Scientist: The target is dihydrodipicolinate reductase from Rhodobacterales: MMWRSFLIGLLFLATPLQAQSVKLQAHEIEVLLTGNTAVGAWDGAAYRQYFEADGTTIYAQEGARSALGQWRVDAGKDEYQSLWTGDAVWEGWYVMEWDGDFFWVSKTTPPTPFEIVEGQSLVAE

The starting nanobody is: QVQLVESGGGMVQPGGSLRLSCAASGFTIILRAMSWVRRAPGKGPEWVSDITAILAITYYADSVKGRFTISRDNAKNTLYLQMNSLKPEDTALYYCVKKGNVLVDPFDSWGQGTQVTVSS

In silico complex, binder last:
Amino acid sequence: MMWRSFLIGLLFLATPLQAQSVKLQAHEIEVLLTGNTAVGAWDGAAYRQYFEADGTTIYAQEGARSALGQWRVDAGKDEYQSLWTGDAVWEGWYVMEWDGDFFWVSKTTPPTPFEIVEGQSLVAE
Amino acid sequence: QVQLVESGGGMVQPGGSLRLSCAASGFTIILRAMSWVRRAPGKGPEWVSDITAILAITYYADSVKGRFTISRDNAKNTLYLQMNSLKPEDTALYYCVKKGNVLVDPFDSWGQGTQVTVSS
């Protein structure tokens, strides 16, 4: 118990204070997302989103029905894009990494952290 | 199930070199930040080096900068620590660590360690 707590404190203190967030390139976004599940929260509501290799995506939010859509990566913009069933417009997001943590970034939202879970994991636990 | 297996330790004279390996299974190595941590006899743990996830940005403790190099082979799912110009104070049990994320679990899994002994 004490050993683990002490180690955690040492690792945080020894990590460079100036670790920089960097935008992922298109290929890196594909490696991160394809076949995996993003886990995070939007406006305080927990979500899970799965990215199928065929360009299908499934969004599951606590207390709501799942949404089905399409996803792609625009190599010219280094941008993740999604189109939800019933919508007409692709929406784009940059992905950034800071010290192993990932963030959705857009012009209209603050940087929003998410975790990657390997495989399809649309239900918590 | 996550497994981390360190190897490549041994005895070496001061000024020598060793390359440690950490074979990872149960997760894809580029999806998490990874660390090397060492524990010298009679002392607490000391952070040695980090590599970030996708971007592979590297960081080092002041005591090892210029002598140690963290790297990985993504195809083999293996983390490395190249240790050059070894000193007696580098004698320790070296652990490979899979870091958690800031949202849930900052430190997740540890290997069993590999011994490095630097002596005349």

All structures and binding outcomes here are computed rather than measured.

Binder L31 rests against target E118, while binder R32 grazes target E115 and I116. Is L31H+R32E predicted to strengthen or weaken binding?

Colleague: To weaken it greatly, with no reliable bound structure. A glutamate near two target glutamates may be repelled, though losing the leucine could also matter. The starting design remains the current lead.

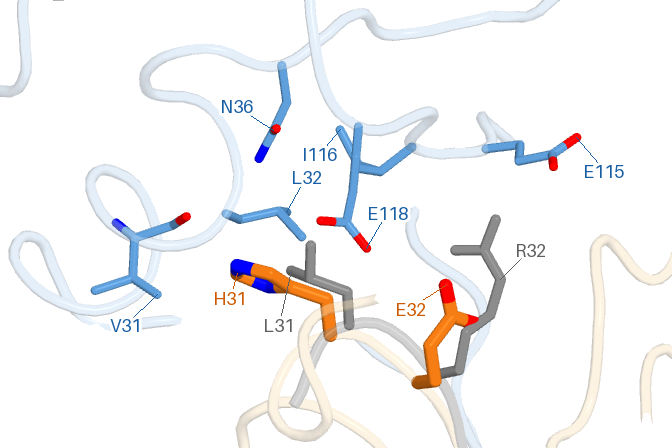
L31H+R32E overlaid on the earlier pose near target E115, I116 and E118, with old side chains gray, new ones orange and target residues blue. Each close-up shows one of several predicted models, with close polar atoms joined by dashes; a bond that most other predictions lack is treated as absent in the text.

Scientist: Binder A53 makes a backbone hydrogen bond to target E97, and binder K99 a salt bridge with target D99. What happens to binding with A53Y+K99R?

Colleague: It likely drops sharply, and the nanobody has no clear placement. Tyrosine may crowd that backbone bond, but its effect can't be separated from the arginine's.

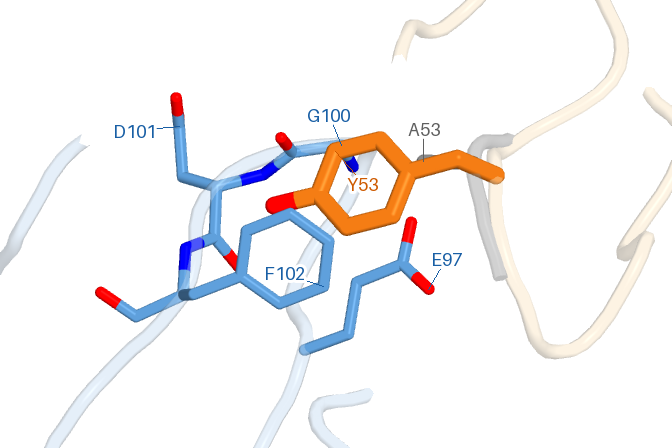
A53Y overlaid on the earlier pose near target E97 and F102.

Scientist: Binder I54 nestles among target L24, E28, L32 and F102, its backbone bonded to E97. Binder V102 touches target D101. How does I54K+V102K affect the thermodynamic favourability of binding?

Colleague: It is predicted to fall steeply, with no convincing complex. Burying a charge in the largely hydrophobic patch around binder position 54 is a plausible cost.

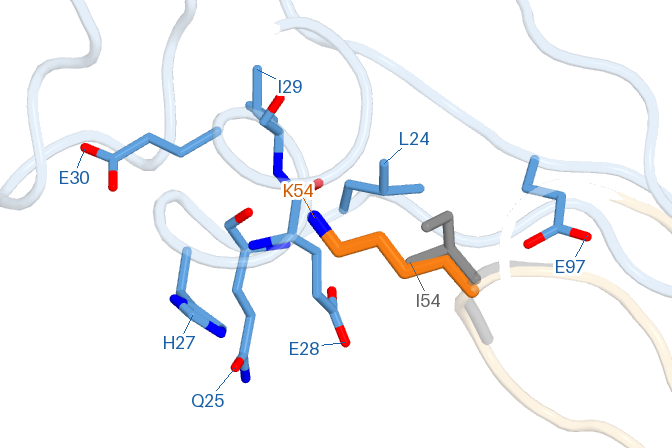
I54K overlaid on the earlier pose near target L24, E28 and E97.

Scientist: Binder L55 lies against target V22, L24 and E97, also bonding to E97 through its backbone. Does R32K+L55W, which replaces the lightly engaged arginine too, make a better binder?

Colleague: No, a much worse one in the predictions, without a dependable pose. Tryptophan may be too bulky for the leucine's place.

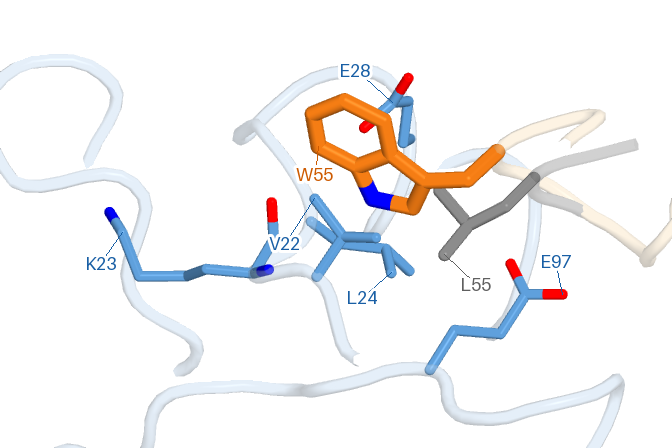
L55W near target V22, L24 and E97.

Scientist: L31K+A53E alters the binder residues touching target E118 and E97, respectively. Where does it land relative to the current lead?

Colleague: Far below it in predicted binding, with no settled arrangement. The new glutamate may be unwelcome beside target E97.

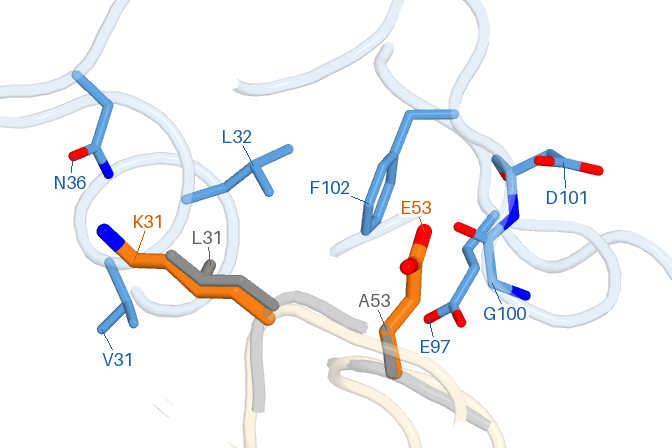
L31K+A53E overlaid on the earlier pose near target L32, E97 and F102.

Scientist: L31I+L55H replaces one leucine on target E118 and another on target V22, L24 and E97. Is it an improvement?

Colleague: No, a large predicted regression, and no trustworthy structure emerges. Polar histidine may suit the hydrophobic contacts poorly, although isoleucine's branching could contribute.

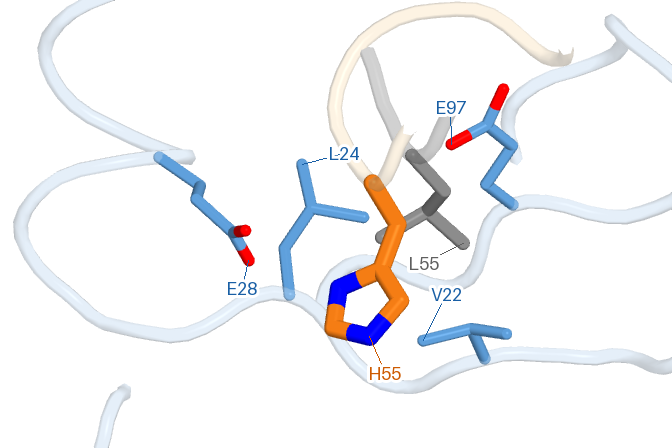
L55H near target V22, L24 and E97.

Scientist: R32Y+L55Y replaces that same L55 and the arginine skimming target E115 and I116. Is it predicted to strengthen or weaken binding?

Colleague: To weaken it severely, again without a clear pose. Three different rings at binder position 55 now accompany large losses, suggesting leucine fits better, though each has a partner change.

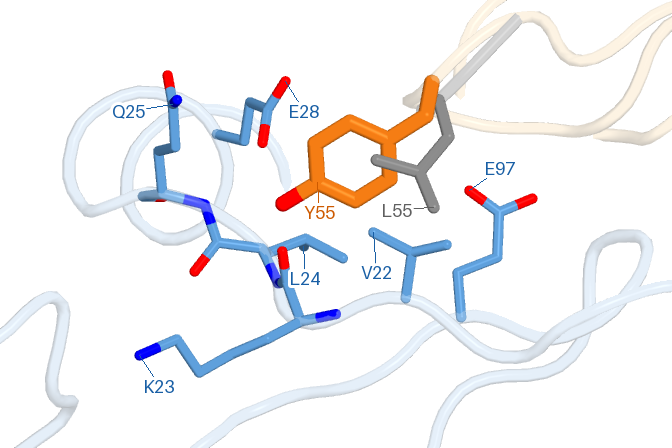
L55Y overlaid on the earlier pose near target V22, L24 and E97.

Scientist: Binder F27 brushes target E118, and binder D50 sits near the similarly charged target D99. What happens with F27H+D50W?

Colleague: Binding likely goes up, and this becomes the current lead. H27 still brushes target E118, and W50 has no steady contact. The pose shifts: binder R32 bonds to the backbone of target G100, and binder R32 and K99 form salt bridges with target D101. Binder K99 leaves target D99, and binder Y59 leaves target A19. The rearrangement may explain the gain, but neither change can be credited alone.

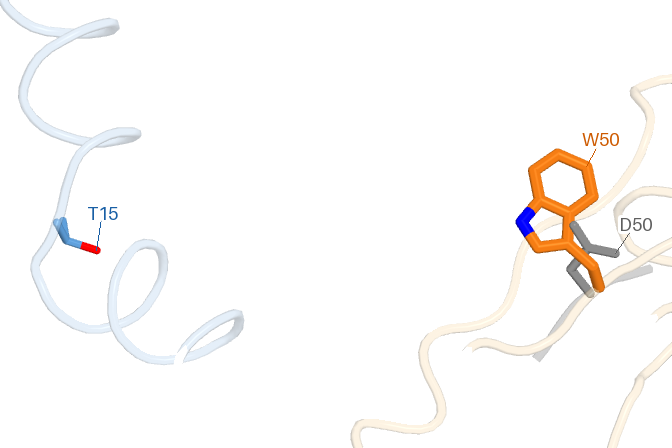
D50W with target T15.

Scientist: Binder R32 now holds target G100 and D101, while binder N101 leans on target E115. How does R32Y+N101G affect the favourability of binding?

Colleague: It is predicted to rise, so both changes are carried forward. Y32 hydrogen-bonds to the backbone of target I116, and G101 only grazes target E115. The new bond may help anchor the binder, while glycine may let its CDR3 loop settle.

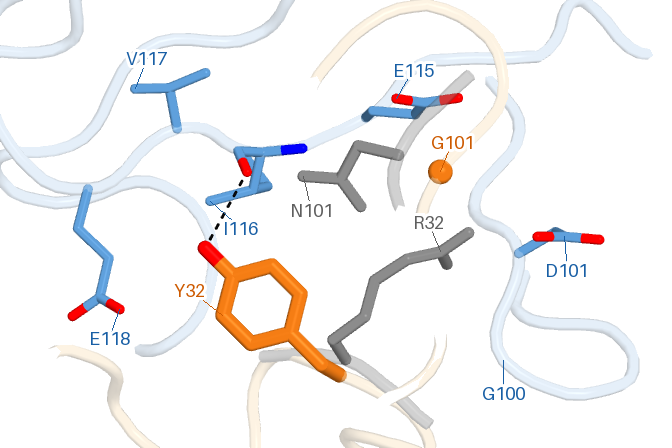
R32Y+N101G near target D101, E115 and I116.

Scientist: In this lead, binder W50 touches target D99, and binder H27 skims target E118. Does reverting them with H27F+W50D make a better binder?

Colleague: No, predicted binding is about the same, and the current lead stays. F27 keeps the light contact and D50 has no steady one. Binder Y59, K99 and L103 lose contacts with target D99, D101 and V39, respectively, apparently at little net cost.

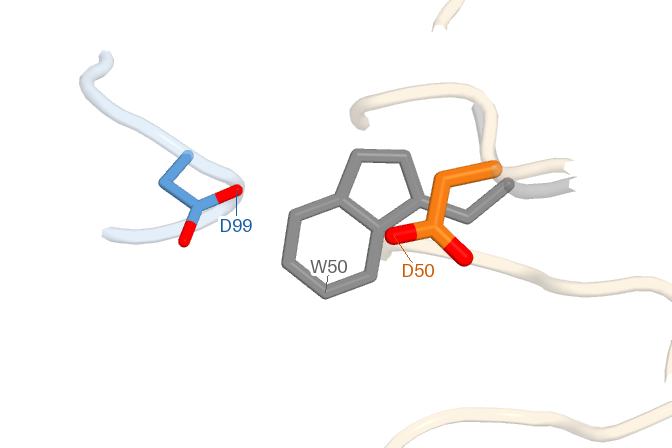
W50D beside target D99.

Scientist: Binder V104 sits against target V39 and V117, its backbone bonded to E115. Where does H27F+V104F, which also swaps the peripheral histidine, land relative to the current lead?

Colleague: Far below it, as modelled. F27 still skims target E118. F104 keeps target V39 and the backbone bond but loses V117, and binder L103 comes off target V39 and G40. The larger ring probably disturbs the loop's fit.

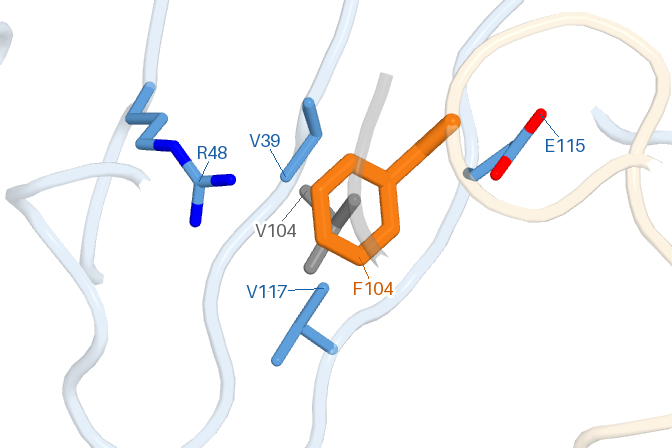
V104F near target V39, E115 and V117.

Scientist: I54Y+V104Y replaces that valine and the isoleucine among target L24, E28, L32 and F102. Is it an improvement?

Colleague: No, a major predicted regression, with no credible complex. One or both sites may lack room for tyrosine.

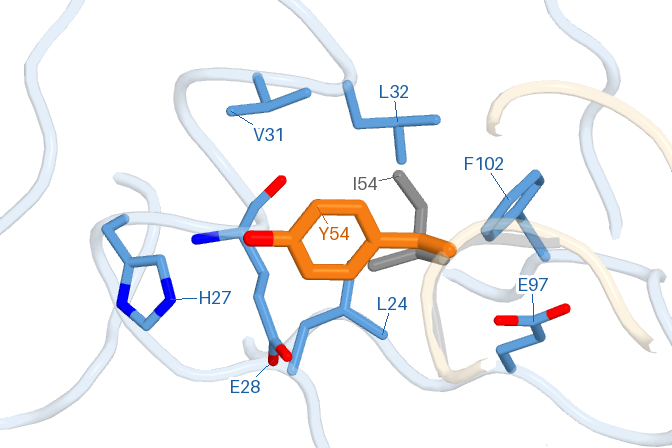
I54Y overlaid on the earlier pose near target L24, L32 and F102.

Scientist: Binder H27 and G101 only graze target E118 and E115, respectively. Is H27F+G101R predicted to strengthen or weaken binding?

Colleague: To weaken it. F27 stays peripheral. R101 bonds to the backbone of target G100 and touches target F102 and E115, and binder V104 gains packing against E115. But binder Y32 loses its bond to target I116, which may outweigh those additions.

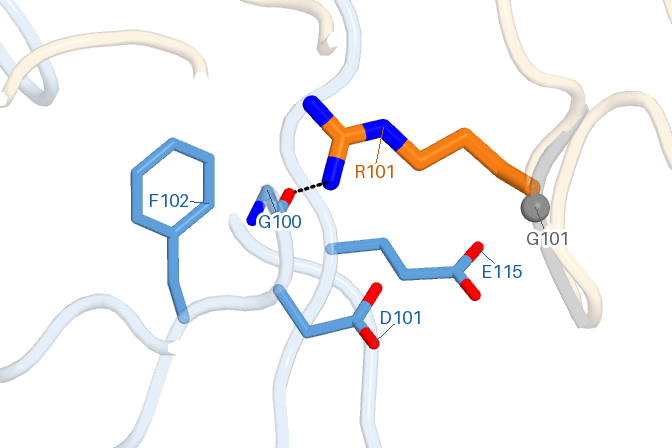
G101R near target G100, F102 and E115.

Scientist: Binder W50 rests on target D99, whereas binder F107 has no lasting target contact. What happens with W50D+F107D?

Colleague: Binding likely goes up, making this the current lead. D107 has no steady contact either, D50 sits near the like charge of target D99, and binder Y59 loses its hydrogen bond to that residue. These contacts don't explain the gain.

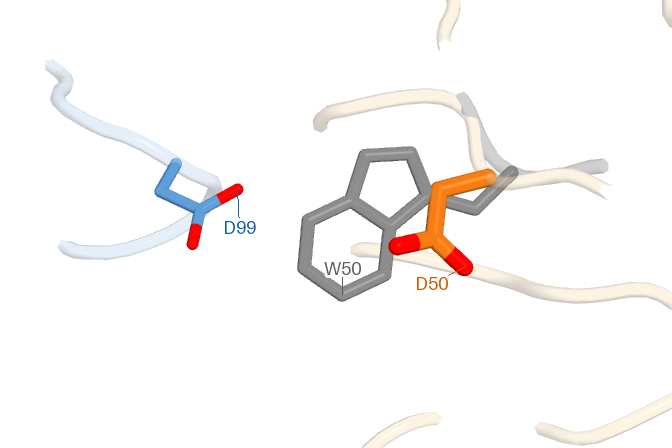
W50D beside target D99.

Scientist: Binder V102 makes a backbone bond to target E115, and binder H27 still brushes target E118. How does H27F+V102K affect the favourability of binding?

Colleague: It is expected to go down. Both contacts persist, and K102 adds a salt bridge with target D101. However, binder D50 and T52 lose contact with target D99, and binder Y32 loses its bond to target I116. The new bridge may pull the interface out of alignment.

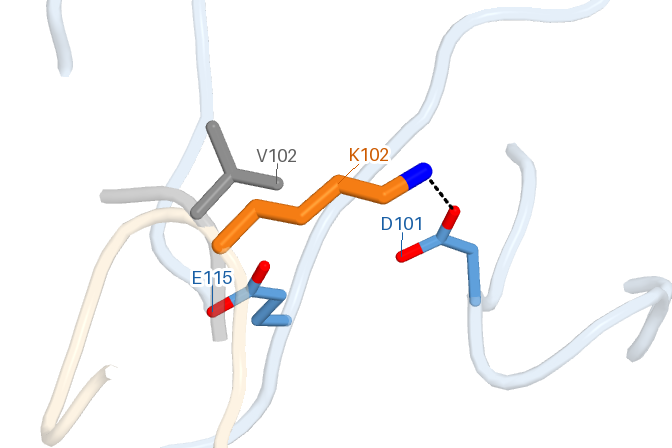
V102K near target D101 and E115.

Scientist: Binder A33 lightly touches target G100, as binder H27 does target E118. Does H27N+A33S make a better binder?

Colleague: No, it is predicted to be worse. S33 skims target D99 and G100. Binder N27 and Y32 hydrogen-bond to target E118, binder T52 bonds to target E97, and binder I30 meets target V31. Binder D50 leaves target D99, and Y32 again loses target I116, suggesting that extra bonds don't make up for that one.

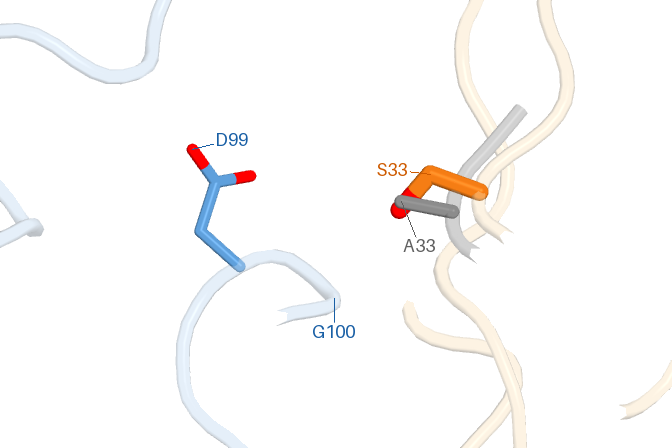
A33S near target D99 and G100.

Scientist: Binder L55 covers target V22, L24 and E97, while binder G101 grazes target E115. Where does L55G+G101N land relative to the current lead?

Colleague: Far below it in the predictions, without a reliable pose. Glycine removes the leucine's hydrophobic surface and may loosen the backbone that bonds to target E97. Restoring the asparagine could also hurt.

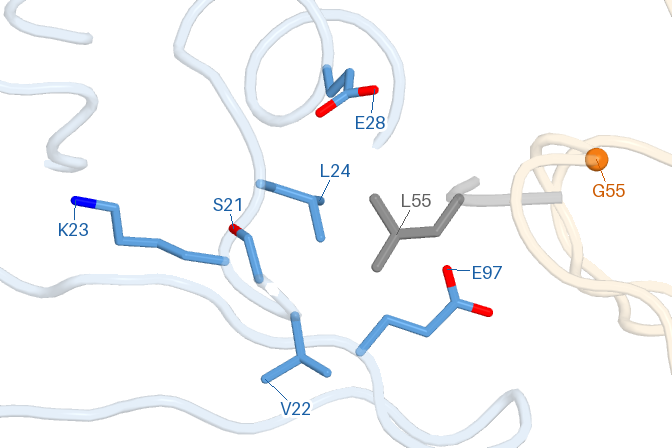
L55G overlaid on the earlier pose near target V22, L24 and E97.

Scientist: Which design is best overall?

Colleague: The one carrying F27H+R32Y+N101G+F107D, with position 50 back to aspartate. Its interface is confidently modelled, and its predicted binding is far better than the start's: QVQLVESGGGMVQPGGSLRLSCAASGHTIILYAMSWVRRAPGKGPEWVSDITAILAITYYADSVKGRFTISRDNAKNTLYLQMNSLKPEDTALYYCVKKGGVLVDPDDSWGQGTQVTVSS

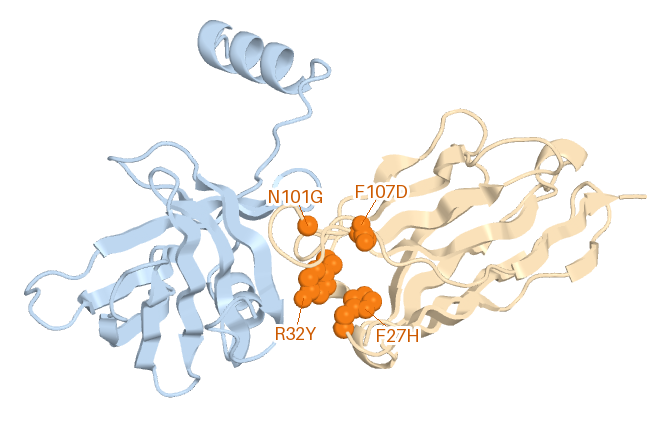
The final complex, with the target pale blue, the binder pale orange and side chains differing from the start as orange spheres.

Scientist: What does this target want from a binder?

Colleague: The predictions favor aliphatic side chains backed by backbone hydrogen bonds. In CDR2, binder A53, I54 and L55 all bond to target E97 and together cover target V22, L24, L32 and F102. In CDR3, binder V102, L103 and V104 bond to target E115, with the latter two covering target V39, G40 and V117. In CDR1, binder T28 hydrogen-bonds to target E118, and binder L31 lies against target L32 and E118.

They also favor binder Y32 paired with G101, preserving the tyrosine's bond to the backbone of target I116. Binder H27 and D107 come with predicted gains, but their individual roles are unclear.

They disfavor rings at binder positions 53, 54, 55 and 104, charges at 53 and 54, and glycine at 55, though all this evidence comes from paired changes. Even on this acidic surface, added positive charges or hydrogen bonds bring no predicted gain when existing anchors are displaced.